User: The target is a lactamase from Candidatus Yanofskybacteria. Where does this 67-residue minibinder sit on it?

Target: MTITWFGQSCFRIEAKEGSILIDPFSKDIGLKPPRIKDDLVLVTHKHYDHNNTEGADSQTTMIVDGPGEYEKMGMYVRGILSYHDKSKGQERGLNTIYVIKTEDMTMCHMGDFGQDKFEEHQLDDIGDIDILMLPIGGRYTVDYKEAIEVVGQIEPKVVIPMHYKVKDLKIDIDGPDKFIKELGLTPEKVDKYKIAKKNLPAEEVKLIVFNF

Starting binder: MEVYEYEIKGYRVRVEVEEVDGKYRMKSSVYDIETGKYAIRANRTDEDHDETAEELIEKILKQAGVI

In silico complex, binder last:
Amino acid sequence: MTITWFGQSCFRIEAKEGSILIDPFSKDIGLKPPRIKDDLVLVTHKHYDHNNTEGADSQTTMIVDGPGEYEKMGMYVRGILSYHDKSKGQERGLNTIYVIKTEDMTMCHMGDFGQDKFEEHQLDDIGDIDILMLPIGGRYTVDYKEAIEVVGQIEPKVVIPMHYKVKDLKIDIDGPDKFIKELGLTPEKVDKYKIAKKNLPAEEVKLIVFNF
Amino acid sequence: MEVYEYEIKGYRVRVEVEEVDGKYRMKSSVYDIETGKYAIRANRTDEDHDETAEELIEKILKQAGVI
């Protein structure tokens, strides 16, 4: 499969069976949104930097915007209810964690996870994860220190930081450097991440950082 | 609980509607009879469905490319 990052929490996963776009954003954040041509669109919560589905073809694109279990074309998605804050959604609302299964790999996209700790049922429902995409930018999500704890709890094979400061982003959040240093792994810098089940790291966690 | 099930163009369509506290939860599927595979399945577990069963059926058939 091929994973592409467009900034913020927006990823495209291109599998044999089809394509998944996660958290398409508004151009108002200062970045260029991708065109929506995908079979599935996942929306983690209702903010303008994660939920711009206007360009989706209602006849060919399935939009998933909440907790549940979903399948299209053999691509499986589980949505797990979580919080965009440390107060059970009272301040910033709800967030959906997505666990995605395709090409015999399991990916987890945390959305704008804002909790300092998982609830036990959330971690149980996430299960074993090959590739983790998690926010690190602070202010509105977990910061780099909290993100390191999330990585330790999930124990993924591959870590992909997201939701951090990049050039032209109008949202005031932290850059990736503190997370990269504190995690203590040498990042692999990529334009697109190509991965197959047989090539997943067997022992040490791999840190993937997209060129932006 | 209400169940809508029928066949169209070689697909078996099933929608299950359950009313919980005045709101609806819906399970939906489009099954390809020839291949023995699901084109679409959905089980949304939060309660905020604004769609009727008939509207959902039309939507999932379009998203599956059946109509």

Expert: It sits on strands and loops between target Ser58 and Met73. The binder's fourth strand, from Ala39 to Thr45, forms backbone hydrogen bonds with target Met73, Glu71, Glu69 and Pro67, while its helix rests against target Gln59, Thr61 and Met62. All structures and binding outcomes here are computed, not measured.

User: How does K59R/I60L compare with the starting design in affinity?

Expert: It is predicted to fall short, so the start remains the working design. Neither helix position has a steady target contact before or after. Both mutations are conservative, and the contacts do not explain the loss.

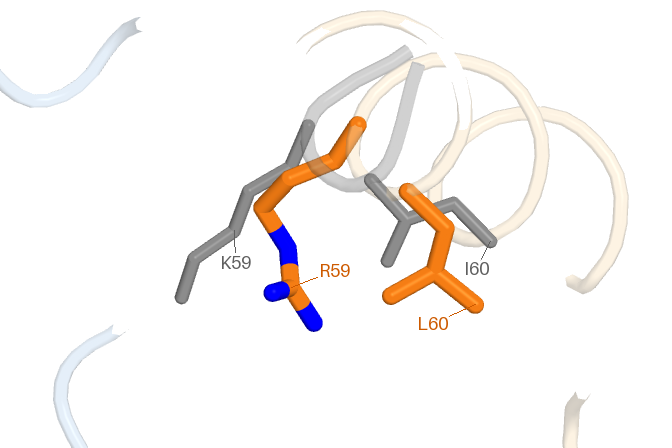
K59R/I60L is shown with old side chains gray and new ones orange, with no target residue (otherwise blue) near enough to draw. Dashes in these pictures mark polar contacts in a single prediction; the text counts only contacts that most of the models share.

User: Would R44L/Q63R raise or lower binding?

Expert: Lower it sharply, according to the prediction. Binder Arg44 forms a salt bridge with target Asp65, and binder Gln63 hydrogen-bonds to the backbone of target Thr61. The variant cannot be placed reliably. Leucine cannot keep the salt bridge and arginine may crowd the loop, so either could be responsible.

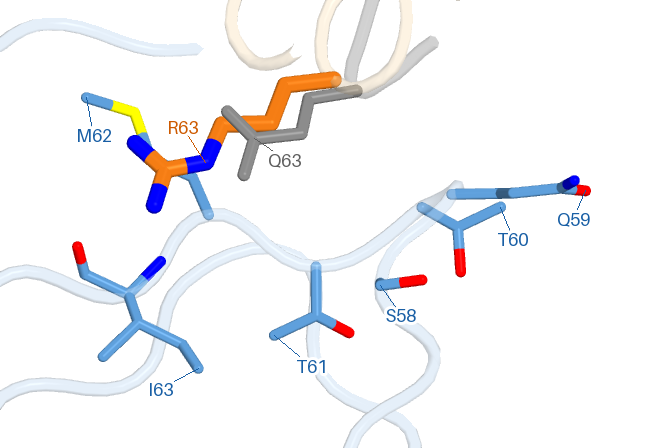
Q63R is overlaid on the earlier pose, beside target Ser58 through Ile63.

User: How does R44Y/Q63N affect the favorability of binding?

Expert: Predicted favorability drops steeply. No convincing arrangement replaces the original contacts with target Asp65, Thr61 and Met62. This design also removes the positive charge at binder position 44, a plausible cause, though the two mutations are not separated.

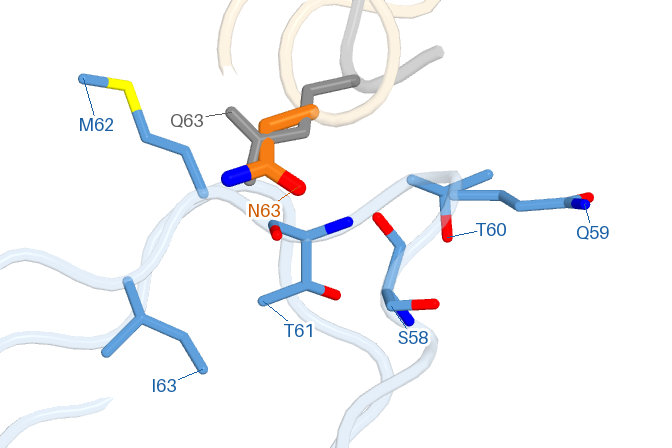
Q63N is overlaid on the earlier pose, with target Ser58 through Ile63.

User: What is the net effect of R41K/N43L?

Expert: A large predicted loss in binding. Binder Arg41 and Asn43 pair through their backbones with target Glu71 and Glu69, and Arg41 adds a salt bridge to Glu71. The variant's placement is uncertain. Lysine keeps the charge but has less reach, and leucine puts a nonpolar group near an acidic residue; either may matter.

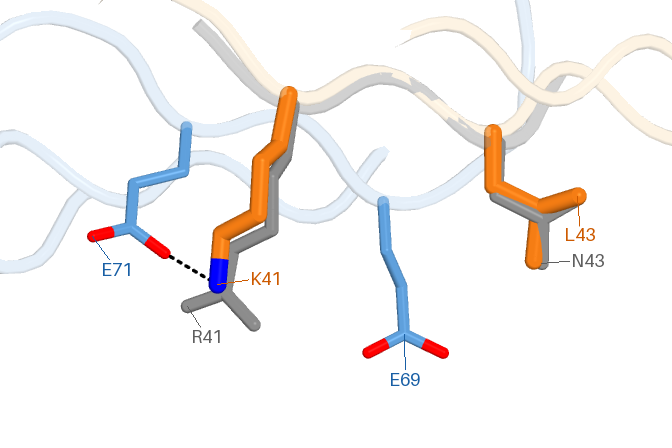
R41K/N43L appears with target Glu69 and Glu71.

User: How does K62R/Q63N compare with the working design?

Expert: It is predicted to outperform it and becomes the working design. Binder Arg62 rests against target Gln59, as lysine does. Binder Asn63 keeps contacts with target Met62 and Lys72 and trades those with Thr61 for a backbone hydrogen bond to Gln59, while binder Thr45 loses its bonds to target Pro67.

The shorter amide may let the helix settle against the loop, though neither mutation can take sole credit. The result also casts suspicion on R44Y in the earlier pairing with Q63N.

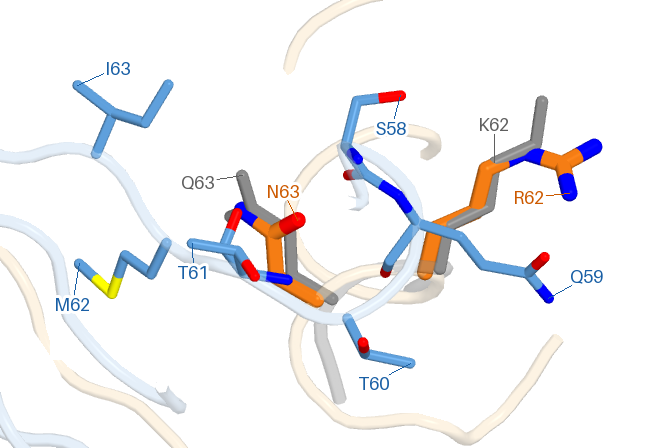
K62R/Q63N appears with target Ser58 through Ile63.

User: Would N43I/N63H be expected to strengthen or weaken binding?

Expert: Weaken it greatly, most likely. Binder Asn43 pairs with target Glu69, and binder Asn63 lies against target Met62, but the variant has no dependable bound arrangement. A histidine ring may fit the loop poorly, or isoleucine may suit the acidic surroundings less well.

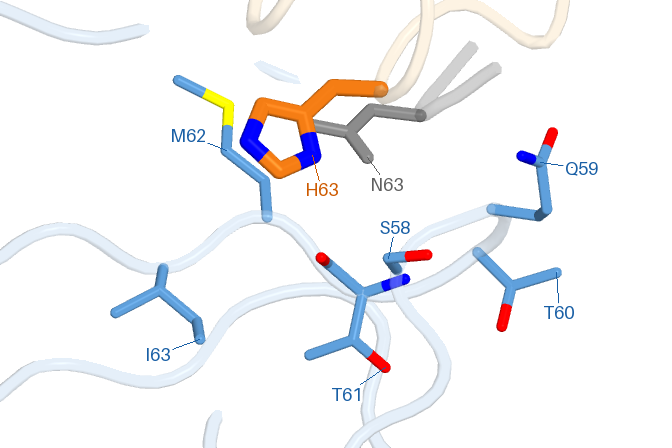
N63H appears with target Ser58 through Ile63.

User: What happens to the favorability of binding with R41K/I67F?

Expert: It falls a long way in the prediction. Binder Arg41 lies against target Glu71 and pairs with its charge, whereas binder Ile67 has no lasting contact. Both designs containing R41K lack a reliable placement, hinting that charge alone is insufficient, although each carries another mutation.

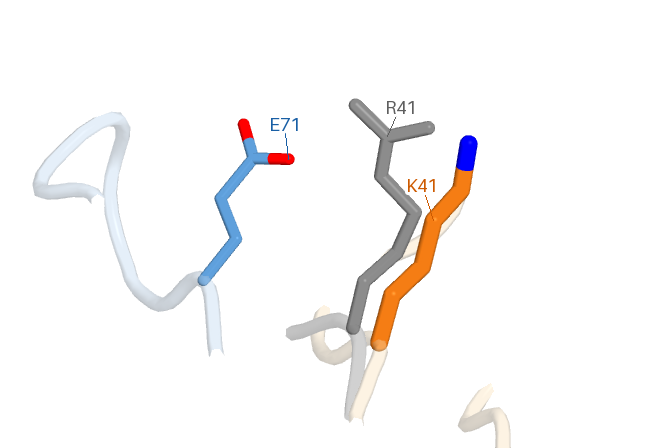
R41K appears with target Glu71.

User: What is the net effect of V20R?

Expert: A large net loss in predicted binding. Neither residue at this position on the binder's second strand steadily touches the target. Binder Arg44 gains a salt bridge to target Asp65 but stops resting on Tyr70. The effect may be indirect, and the contacts do not explain its size.

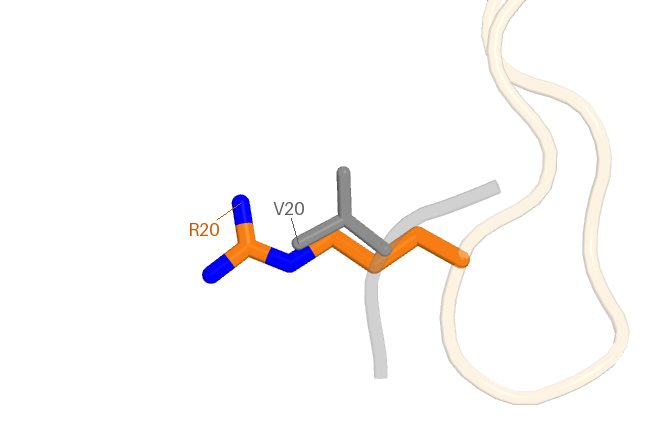
V20R is shown with no target residue close enough to draw.

User: How does A39F compare in affinity?

Expert: It is predicted to fall short of the working design. Binder Phe39 keeps the backbone bond to target Met73 and adds packing against Lys72 and Met73. Binder Arg44 gains the salt bridge to target Asp65, and binder Thr45 bonds to target Pro67 and Gly68. However, binder Asn63 loses its bond to target Lys72, perhaps because the ring disturbs that lysine. Added contacts need not mean a better fit.

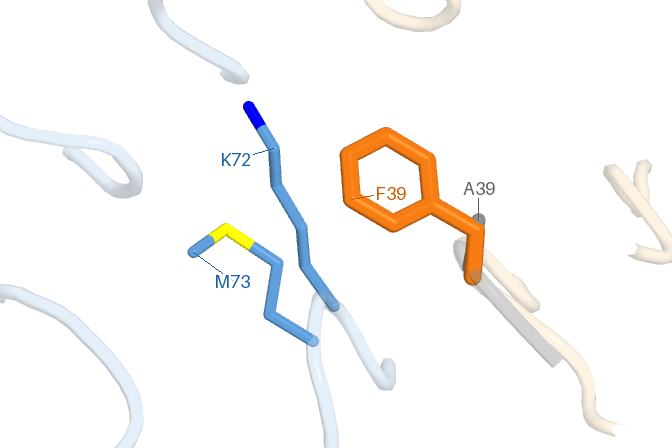
A39F appears with target Lys72 and Met73.

User: Would I40M/N43D raise or lower binding?

Expert: It is expected to lower it substantially. Binder Ile40 touches target Met62 and Lys72, while methionine touches only Met62, and binder Ala39 loses its backbone bond to target Met73. Binder Asp43 still pairs with target Glu69 but brings like charges together. Looser packing, repulsion or both could contribute.

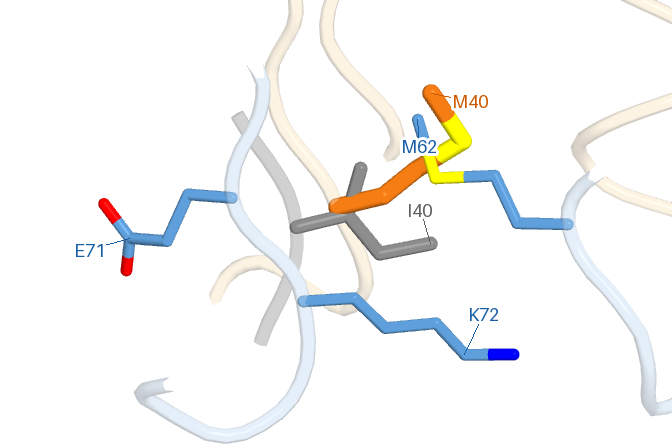
I40M appears with target Met62, Glu71 and Lys72.

User: How does Y38R/A39Y affect the favorability of binding?

Expert: Computed favorability goes far down. Binder Tyr38 has no steady target contact, Ala39 pairs with target Met73, and the variant cannot be positioned with confidence. Together with A39F, this suggests that rings suit position 39 poorly, though Y38R may also unsettle the binder.

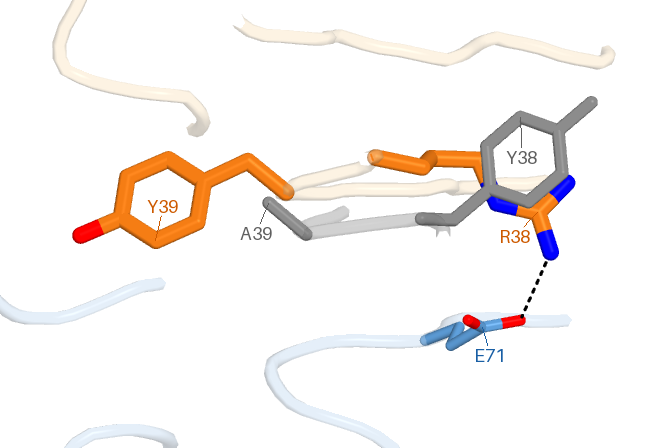
Y38R/A39Y appears with target Glu71.

User: What is the net effect of A39V/I57A?

Expert: A predicted gain in binding, and both mutations join the working design. Binder Val39 keeps the backbone bond to target Met73, while helix position 57 has no steady target contact either way. Binder Arg44 gains the salt bridge to target Asp65, and binder Thr45 recovers its bonds to target Pro67. Valine favors strand geometry and may steady the pairing, but I57A could also contribute.

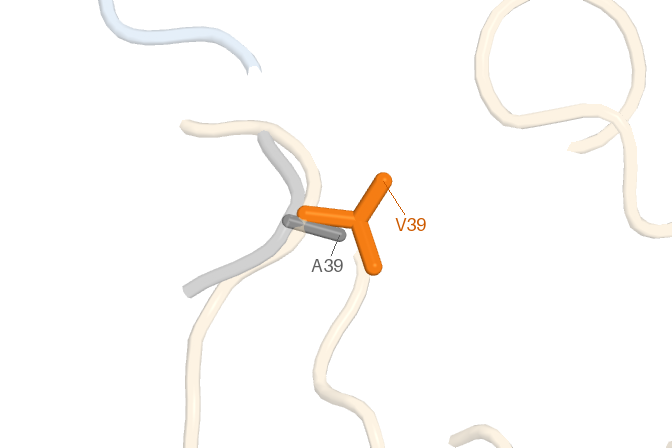
A39V is shown with no target residue near enough to draw.

User: How does R44W compare with that design?

Expert: It falls far short in predicted affinity. Binder Arg44 lies against target Tyr70 and engages both the charge and the backbone of Asp65. Tryptophan leaves no trustworthy placement. This mutation stands alone, and it agrees with the leucine and tyrosine designs: hydrophobic bulk apparently cannot replace a flexible, positively charged hydrogen-bond donor here.

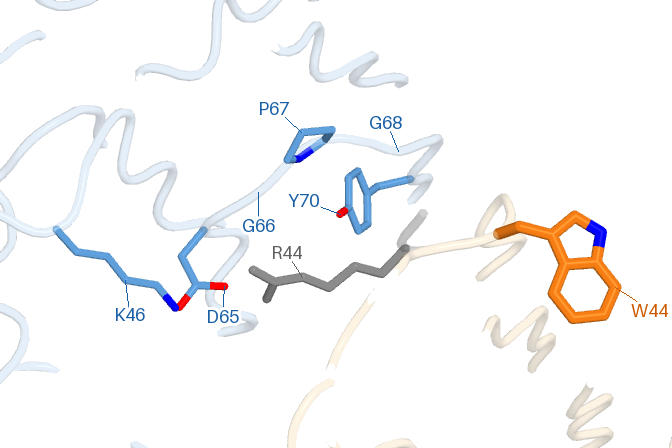
R44W is overlaid on the earlier pose, with target Lys46, Asp65 through Gly68, and Tyr70.

User: Would A42R/R62H strengthen or weaken binding?

Expert: Weaken it severely, the prediction suggests. Binder Ala42 sits against target Tyr70, and binder Arg62 against target Gln59, but the variant has no clear bound position. Arginine may be too large for alanine's space, or histidine may serve the helix contact poorly.

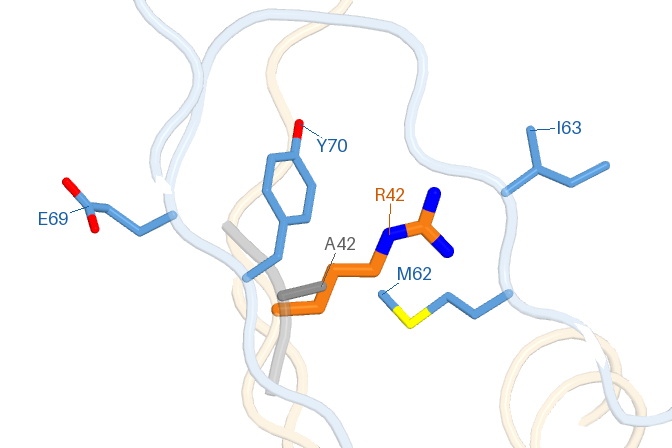
A42R is overlaid on the earlier pose, with target Met62, Ile63, Glu69 and Tyr70.

User: How does Y6E affect the favorability of binding?

Expert: It goes up in the prediction, so Y6E joins the working design. Neither residue at this position on the binder's first strand steadily contacts the target. Binder Arg44 gains a hydrogen bond to target Tyr70, while binder Thr45 loses its contacts with target Pro67 and Gly68. The benefit seems indirect, and its cause is unclear.

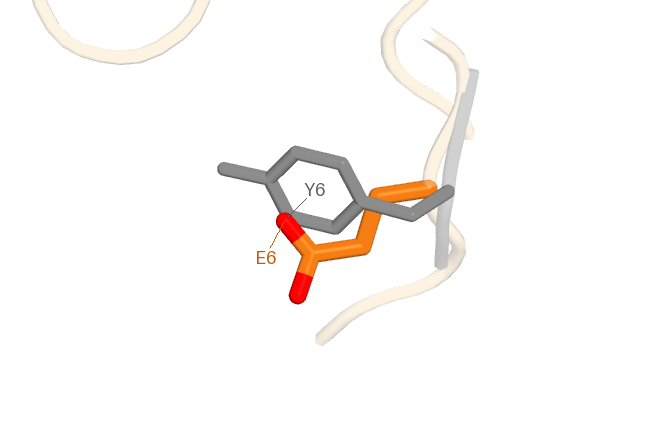
Y6E is shown with no target residue close enough to draw.

User: What is the net effect of D48N?

Expert: Essentially none on predicted binding, so the working design keeps Asp48. This binder loop position has no steady target contact with either side chain, which may be why removing the charge matters little.

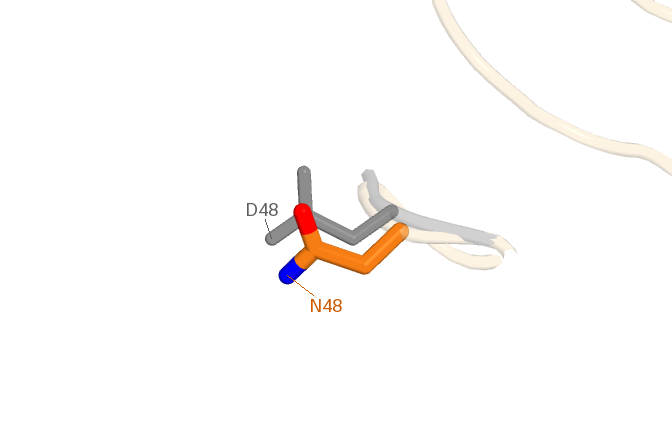
D48N is shown with no target residue near enough to draw.

User: Which design is best overall?

Expert: The one carrying Y6E/A39V/I57A/K62R/Q63N. It is predicted to bind far better than the start, and its interface is modelled with confidence.

Its sequence: MEVYEEEIKGYRVRVEVEEVDGKYRMKSSVYDIETGKYVIRANRTDEDHDETAEELAEKILRNAGVI

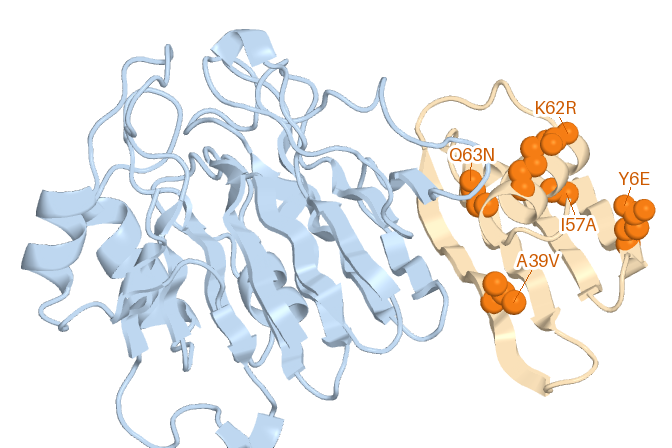
The whole complex shows the target in pale blue and the binder in pale orange, with side chains that differ from the start as orange spheres.

User: What does this target want from a binder?

Expert: The predictions favor a strand whose positions 39, 41 and 43 pair through the backbone with target Met73, Glu71 and Glu69. Along it, they favor compact valine at 39, isoleucine at 40 against target Met62 and Lys72, small alanine at 42 against target Tyr70, and neutral, polar asparagine at 43. Arginines at 41 and 44 meet target Glu71 and Asp65, with the latter arginine also engaging Tyr70.

On the helix, they favor arginine at 62 against target Gln59 together with asparagine at 63, which bonds to the target backbone at Ser58, Gln59 and Thr61. Away from the interface, they prefer binder Glu6 to tyrosine and Val20 to arginine.

They argue most directly against tryptophan at binder position 44 and phenylalanine at 39. Lysine at 41, bulk at 42, hydrophobic or acidic residues at 43, and arginine or histidine at 63 also look unfavorable, though that evidence comes only from paired mutations.